# A helical minibinder and its interface with a bacterial cytoplasmic protein

An arginine stands on a helix of the target, its charged side chain beside a proline and a patch of leucines. This site, on a cytoplasmic protein from Pseudomonadota, was the docking surface for an 83-residue minibinder. All structures and effects described here were computational, with each outcome decided by a prediction of the complex and none by an experiment.

Target sequence, possibly one domain of the protein: MNDFDADALKRLVTVTMPFGKHKGTVIADLPGNYLNWFAREGFPPGQIGALLALMHELDHNGLSHLLRPLRGRT

Starting binder: MTKEEIIKEHYRLLDKIENTDSGKDLIKMLKEHVDLVFVNEEKKDEEIKKIILMVYKAGLKKAEKQGNKLVALVIKFLIEAAQ

Folding the sequences together gives this model.
Amino acid sequence: MNDFDADALKRLVTVTMPFGKHKGTVIADLPGNYLNWFAREGFPPGQIGALLALMHELDHNGLSHLLRPLRGRT
Amino acid sequence: MTKEEIIKEHYRLLDKIENTDSGKDLIKMLKEHVDLVFVNEEKKDEEIKKIILMVYKAGLKKAEKQGNKLVALVIKFLIEAAQ
């Protein structure tokens, strides 16, 4: 049914970028162009890559705005 | 906004969501609803909370009927967070 789980969505609004130009920025707040760069060049391995890919998918489908009320709710 | 104005806007969005067959329009209406909830949220007001959930649940039903699995998942998370 669903290809994604709720724990991944929670991580998008809580986990911060561990490296790069946007280190310390919550994944859900990353710029679309930065996500697009990863999509072109390849997402990193591991959990951070999976989160970046999910966030890119949400952004590509116009859904990133819907995560806004979830920021600040741990 | 006053409580009466907030309730009126939520019911307006509910009507729009129930009458749309477009996936793009559904997402647009959900974005409007999210903005309304975020700006005017009355966390302790049970009447407003109930209406907020009604709108999300209508959106979820529509997304599931359209086969929009990703949209449905996001709405389920929004419902959980609003409760």
């Amino acid at each position: 049914m669903n290809d994604f789980d709720a724990d991944a969505l929670k991580r998008l609004v809580t986990v911060t970028m561990p490296f790069g130009k946007h280190k310390g920025t919550v994944i859900a707040d990353l710029p679309g162009n930065y996500l697009n760069w990863f999509a072109r060049e390849g997402f990193p391995p591991g959990q951070i890559g999976a989160l970046l890919a999910l966030m890119h998918e949400l952004d590509h489908n116009g859904l990133s705005h819907l995560l806004r009320p979830l920021r600040g709710r741990t | 906004m006053t409580k009466e104005e907030i309730i009126k806007e939520h019911y307006r969005l509910l009507d729009k969501i129930e009458n749309t067959d477009s996936g793009k329009d559904l997402i647009k209406m959900l974005k409007e609803h999210v903005d309304l909830v975020f700006v005017n949220e009355e966390k302790k007001d049970e009447e407003i909370k109930k209406i907020i959930l009604m709108v999300y649940k209508a959106g979820l039903k529509k997304a599931e009927k359209q086969g929009n699995k990703l949209v449905a998942l996001v709405i389920k998370f929004l419902i959980e967070a609003a409760q």

The binder met the target with helices 2 and 4. Helix 2 lay along target residues G62 to P69, where binder D35 formed a salt bridge with the arginine, R68. Helix 4 presented a row of hydrophobic side chains to a surface that included target F4, L9, L63, L66 and L70. Each mutant was made from, and compared with, the best design so far, called the reference.

## The margins of the interface

The first mutant combined E41→K and K76→R, and the prediction put their effect on binding at about nil. Neither position 41 on helix 2 nor position 76 on helix 4 held a steady contact with the target, before or after. Even a reversal of charge apparently mattered little without a close partner. The starting design remained the reference.

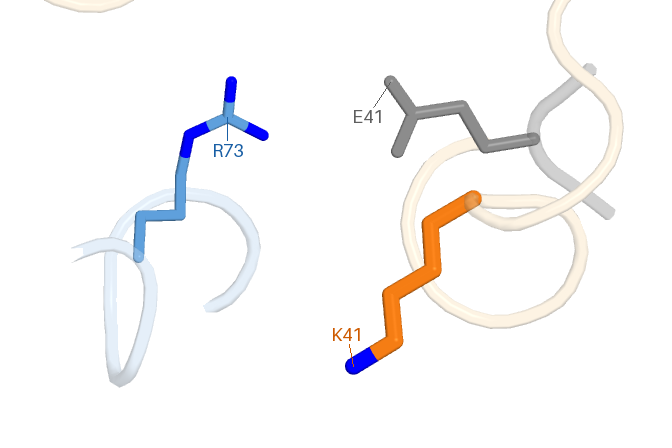
E41→K near target R73, with the old side chain in gray, the new one in orange and the target in blue. Throughout, dashed lines are the polar contacts of just the one model drawn; some don't hold up in repeat predictions, and the text doesn't count them.

In essence, L36→I moved predicted binding nowhere. The edit shifted the branch point of a hydrophobic side chain on helix 2, but neither isomer engaged the target, and it was not kept.

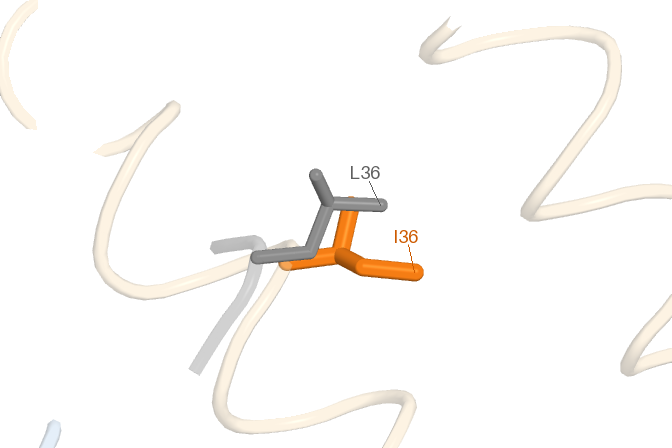
L36→I, with no target residue close enough to be drawn.

The computed effect of M54→K with A81→N was neutral, and the reference stood. Position 54, on helix 3, made no lasting target contact in either form. Near the end of helix 4, A81 had hydrogen bonded through its backbone to target R73, whereas N81 rested against target L70. One modest interaction may have replaced another.

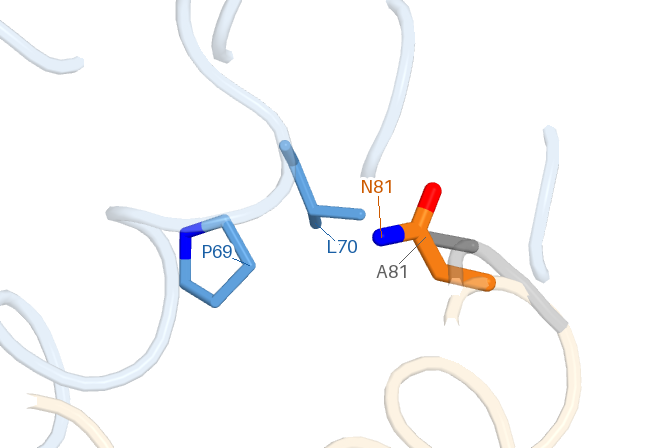
A81→N beside target P69 and L70.

## Around the loop at target G62 and L63

The next mutant carried L70→A and E80→Q. The predicted outcome was a loss of affinity, and the pair was discarded. Binder L70 had nestled among target F4, E57, L58, N61 and L63, while E80 had no steady partner. The mutant could not be placed on the target with confidence, so its contacts were unknown. Alanine cannot fill the space of a leucine, which made lost hydrophobic packing the likelier cause, although the two edits were not separated.

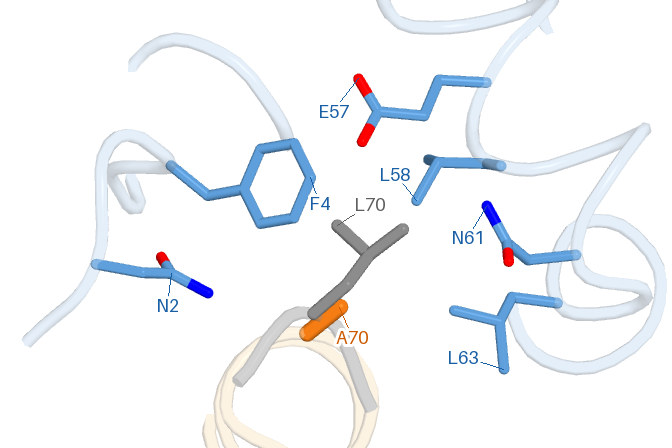
Binder L70→A among target F4, E57, L58, N61 and L63.

For K31→T with K76→N, the prediction showed essentially no effect on binding. K31, on helix 2, had hydrogen bonded to the backbone of target G62 and lain against H65 and L66. The shorter threonine reached only H65, and binder L70 also lost touch with target N61. Position 76 remained unengaged. The lysine's hydrogen bond thus seemed dispensable, but with nothing gained the reference was unchanged.

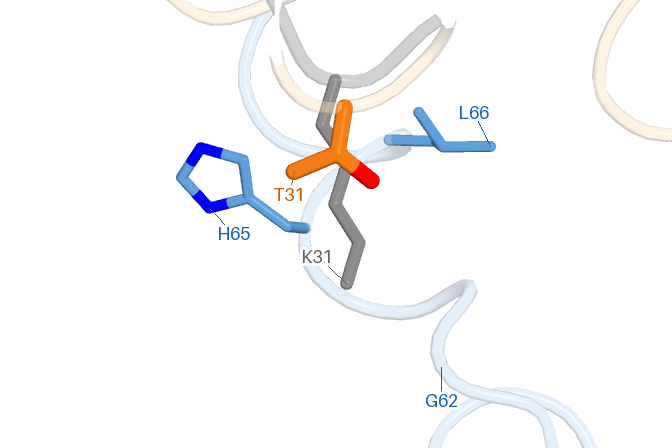
K31→T beside target G62, H65 and L66.

## Helix 4 and the target's N-terminal segment

On its own, K76→I pushed modelled binding neither up nor down. A hydrophobic side chain generally helps when it can be buried against a partner, and this isoleucine, like the lysine, found no steady hold on the target. It was not retained.

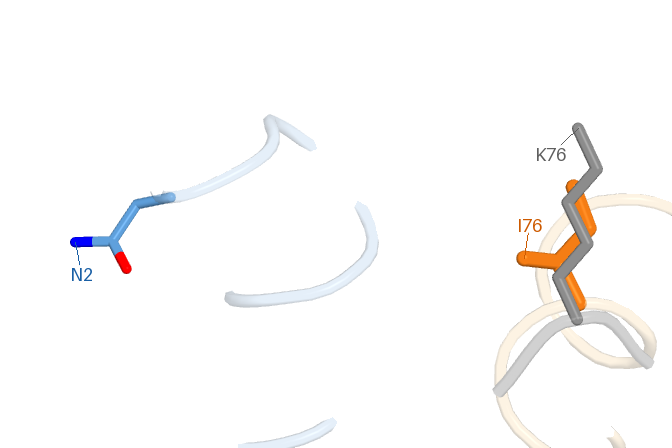
K76→I near target N2.

The effect of L73→H with A81→D on predicted binding was neutral. Binder L73 had touched target F4 and L9, and the more polar histidine kept only F4. D81 lay against target L70 and R73, replacing the backbone hydrogen bond to R73 with a salt bridge. The changes may have cancelled, or each may have been minor. Neither was carried forward.

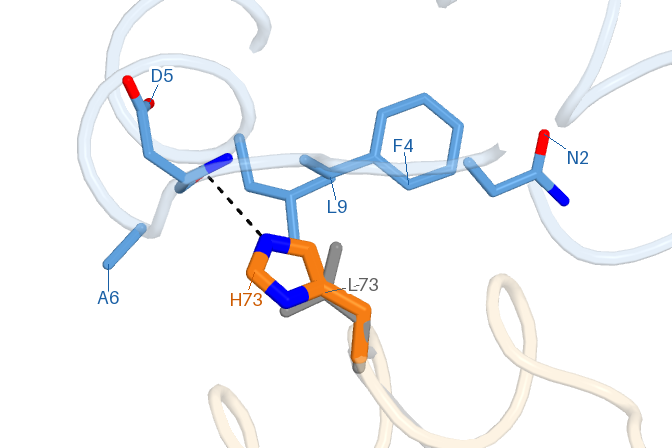
L73→H near target F4, D5, A6 and L9.

## The two helices, from target F4 to R68

F38→V was then paired with L73→Y. The predicted outcome was a large gain of affinity, and this mutant became the reference. On helix 2, F38 had contacted only target R68, whereas the smaller valine fitted against both R68 and P69. On helix 4, tyrosine preserved the contacts with target F4 and L9, reached D5 and hydrogen bonded to its backbone. Removing a bulky ring may have let helix 2 settle better, and the tyrosine may have contributed, but the pair could only be credited together.

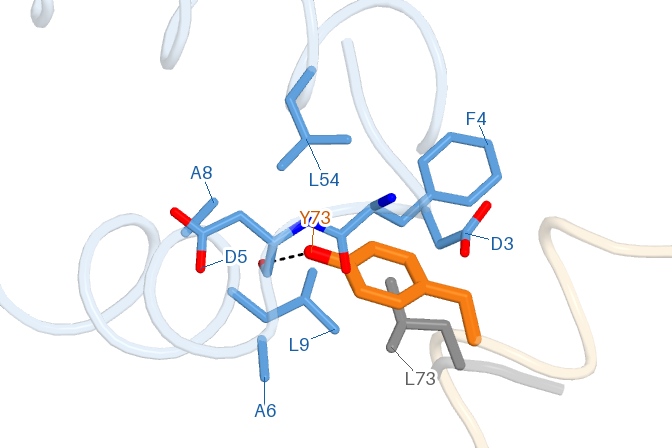
L73→Y among target F4, D5, A8, L9 and L54.

For V39→D with V71→L, the prediction gave a favorable effect on binding, and both edits entered the reference. V39 had made no steady contact, but the aspartate formed a salt bridge with target R68, already the partner of binder D35. L71 lay against target L63 as the valine had, while binder L30 drew away from target L66. Added negative charge beside the arginine was a plausible source of the gain, as was a closer fit by the longer leucine.

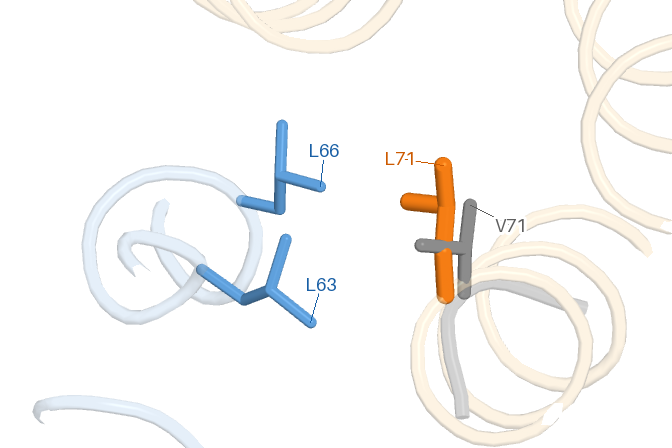
V71→L beside target L63 and L66.

Together, L30→F and F77→W pushed predicted binding downward and were set aside. On helix 2, F30 pressed against target L66, which L30 had only grazed. On helix 4, W77 met the same target residues as F77, namely A6, L9, K10 and L70. No lost contact explained the decline, although one or both larger side chains may have crowded the interface.

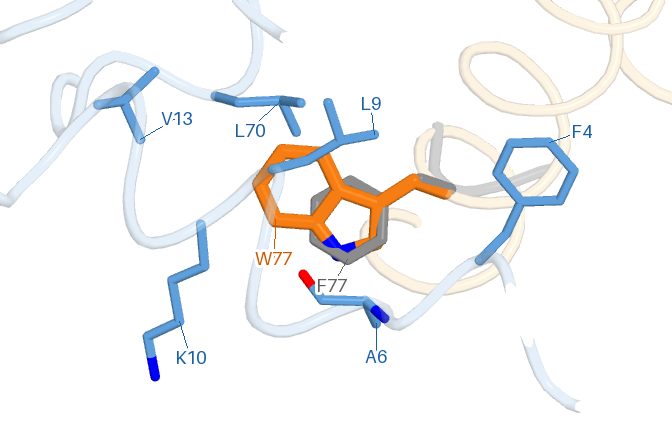
F77→W among target A6, L9, K10 and L70.

The modelled effect of E41→R with Y73→N was neutral, leaving the reference in place. R41 lay against target R73, which the glutamate had scarcely reached, and so brought like charges together. N73 kept target F4 but gave up L9 and D5, including the hydrogen bond. This tolerance suggested that the tyrosine's extra contacts were less important than they looked.

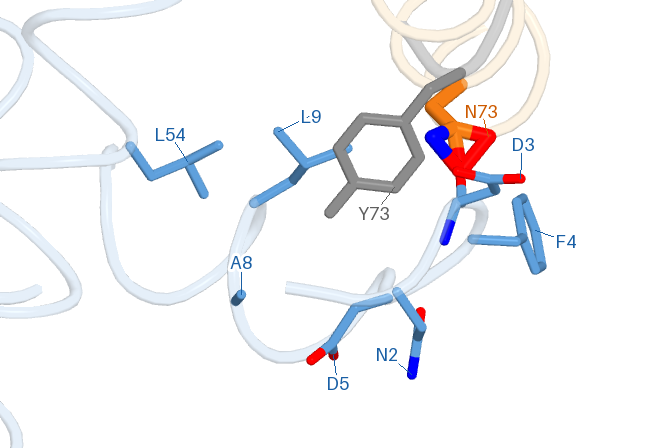
Y73→N near target F4, D5 and L9.

## Helix 2 against target L66, R68 and P69

The next mutant carried V34→L alone. The predicted outcome was a large loss of affinity, so valine stayed. Both side chains contacted target L66 and P69, and the identity of the partners did not explain the difference. Leucine is one carbon larger and branches farther from the backbone. In a closely fitted space, that extra reach could have held helix 2 away from the target.

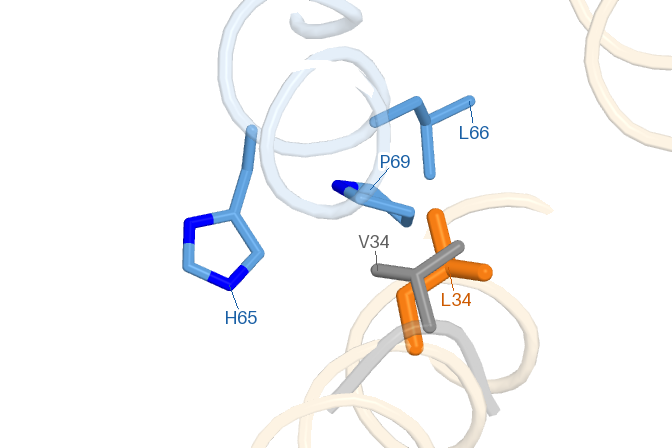
V34→L beside target H65, L66 and P69.

When V34→L was combined with L71→A, the prediction showed a strongly unfavorable effect on binding, and neither edit was kept. L34 again met target L66 and P69, while A71 only brushed target L63. Binder D35 no longer packed against target H65, and D39 lost its salt bridge to R68, consistent with a disturbed helix 2. Because V34→L had caused a large loss alone, the cost of the alanine could not be judged.

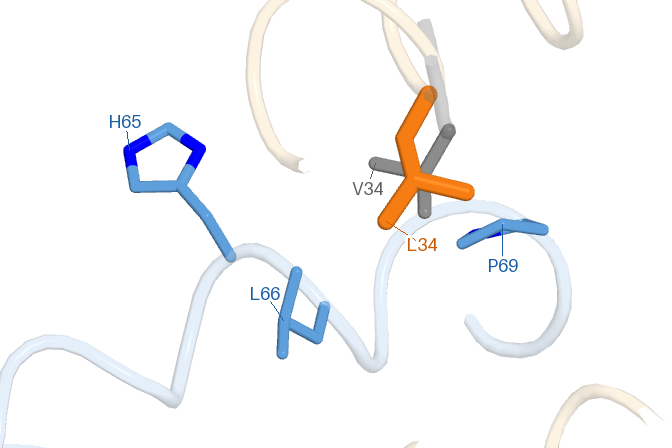
V34→L in the double mutant, with target H65, L66 and P69.

In effect, V38→Q with Y73→S left computed binding where it was, and the reference held. Glutamine preserved the contacts with target R68 and P69, and binder V34 gained one with R68. Serine retained only target F4. Since valine and tyrosine could be replaced at once, their earlier gain may have owed much to the removal of F38, though no mutant isolated that change.

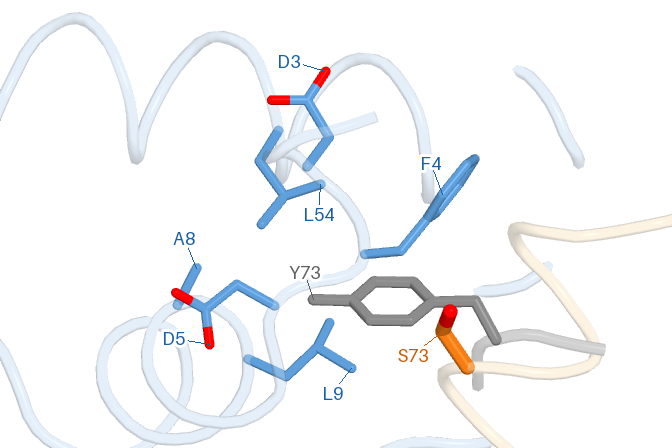
Y73→S near target F4, D5 and L9.

## Along the length of helix 4

The effect of L71→Y with A81→W on predicted binding was detrimental, and the pair was dropped. Y71 still met target L63, and W81 covered target P69 and L70, where alanine had only skimmed the latter. Binder L30 regained target L66, but binder L78 lost target L70. The tryptophan may have displaced its neighbor, or the tyrosine may have been too large for its place.

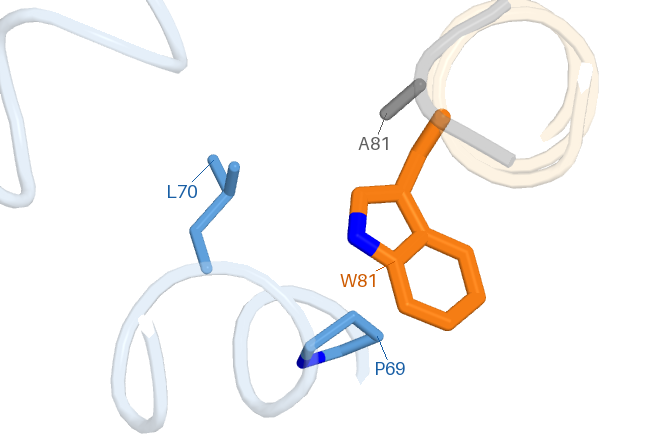
A81→W beside target P69 and L70.

K69→L was tested alone, and the predicted outcome was no real change in affinity. Although this position adjoined the well-packed binder L70, successive residues of a helix point about 100 degrees apart, and neither lysine nor leucine engaged the target steadily. The lysine stayed.

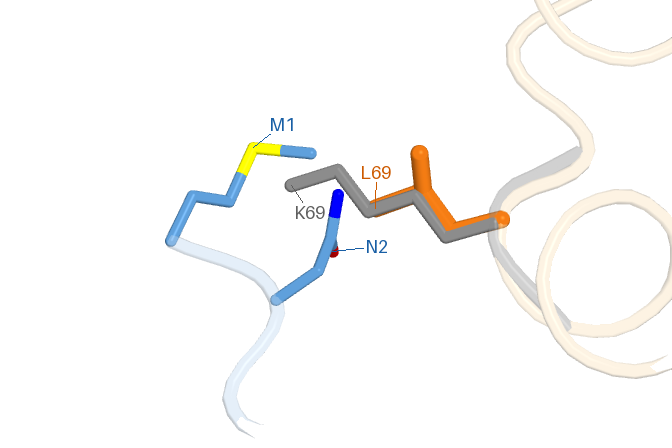
K69→L near target M1 and N2.

For Y73→L with F77→I, the prediction put the effect on binding near zero. L73 lost the hydrogen bond to target D5 but lay against F4, A6 and L9, and I77 kept the partners of the phenylalanine. Elsewhere, binder V74 reached target L9, binder E80 formed a salt bridge with target K10, and binder L70 lost target N61. Aliphatic side chains apparently served about as well as the rings, and the reference was unchanged.

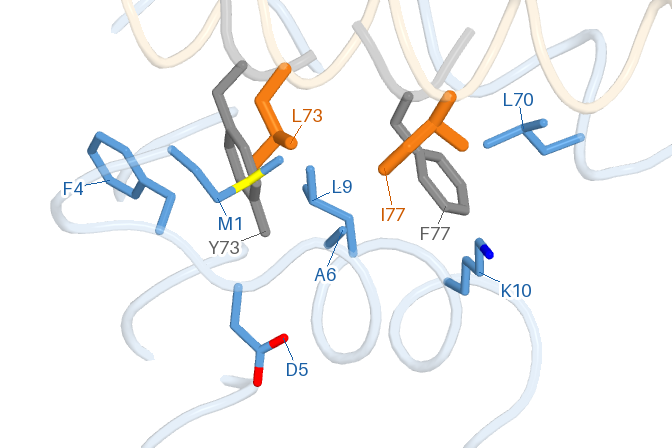
Y73→L and F77→I with target F4, D5, A6, L9, K10 and L70.

By itself, F77→A pushed predicted binding upward, and the mutant became the reference. Phenylalanine had rested on target A6, L9, K10 and L70, whereas alanine only grazed A6, L9 and L70. The gain belonged to this edit, but the thinner contacts did not account for it. Possibly a small side chain allowed the rest of helix 4 to seat more comfortably.

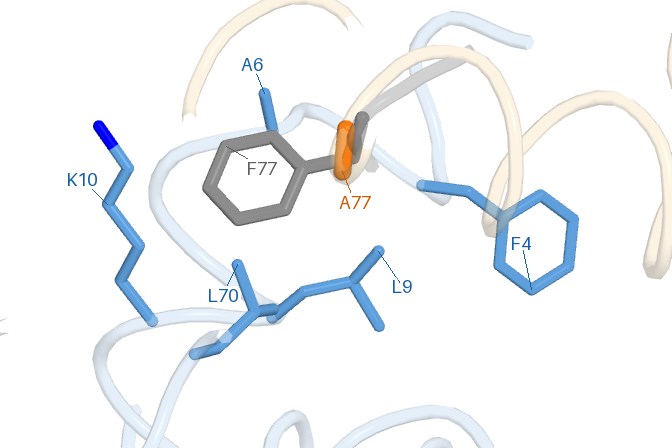
F77→A facing target A6, L9, K10 and L70.

## The interface as a whole

The F77→A mutant was the best design overall and was predicted to bind far better than the start. It carried F38→V, V39→D, V71→L, L73→Y and F77→A, and its interface was modelled with confidence.

Final binder: MTKEEIIKEHYRLLDKIENTDSGKDLIKMLKEHVDLVVDNEEKKDEEIKKIILMVYKAGLKKAEKQGNKLLAYVIKALIEAAQ

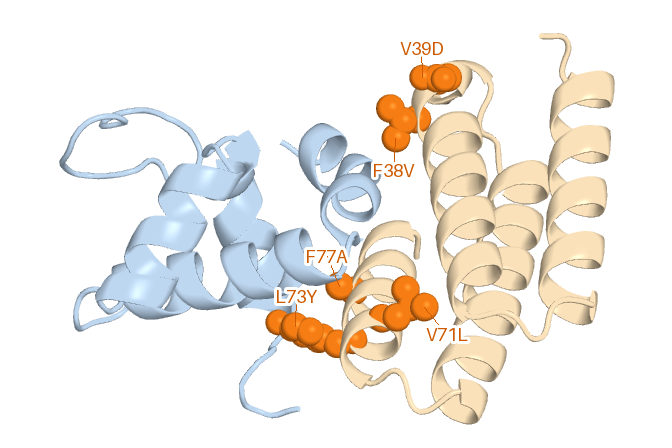
The final complex, with the target in pale blue, the binder in pale orange and the side chains that differ from the start as orange spheres.

On helix 2, the predictions favored compact side chains with acidic neighbors. The clearest preference was for valine over leucine at position 34, against target L66 and P69. Valine or glutamine served at position 38, and the best designs placed both D35 and D39 beside target R68. Binder I27 and K31 completed this face, although threonine was tolerated at 31.

On helix 4, the favored designs kept L70 among target L58, N61 and L63, with L71, V74 and L78 continuing the aliphatic surface across target L63, L66, P69 and L70. Position 73 accepted varied side chains, all of which touched target F4, and position 77 did best with alanine. Edits at the outlying positions 36, 41, 54, 69 and 76 made little apparent difference.

The predictions argued chiefly against added bulk: leucine at position 34 and, on the weaker evidence of paired edits, phenylalanine at 38 or larger aromatic side chains at 30, 71, 77 and 81. A paired edit likewise cautioned against trimming binder L70. Overall, they favored a low, closely fitted hydrophobic face, anchored by that leucine and edged with negative charge beside target R68.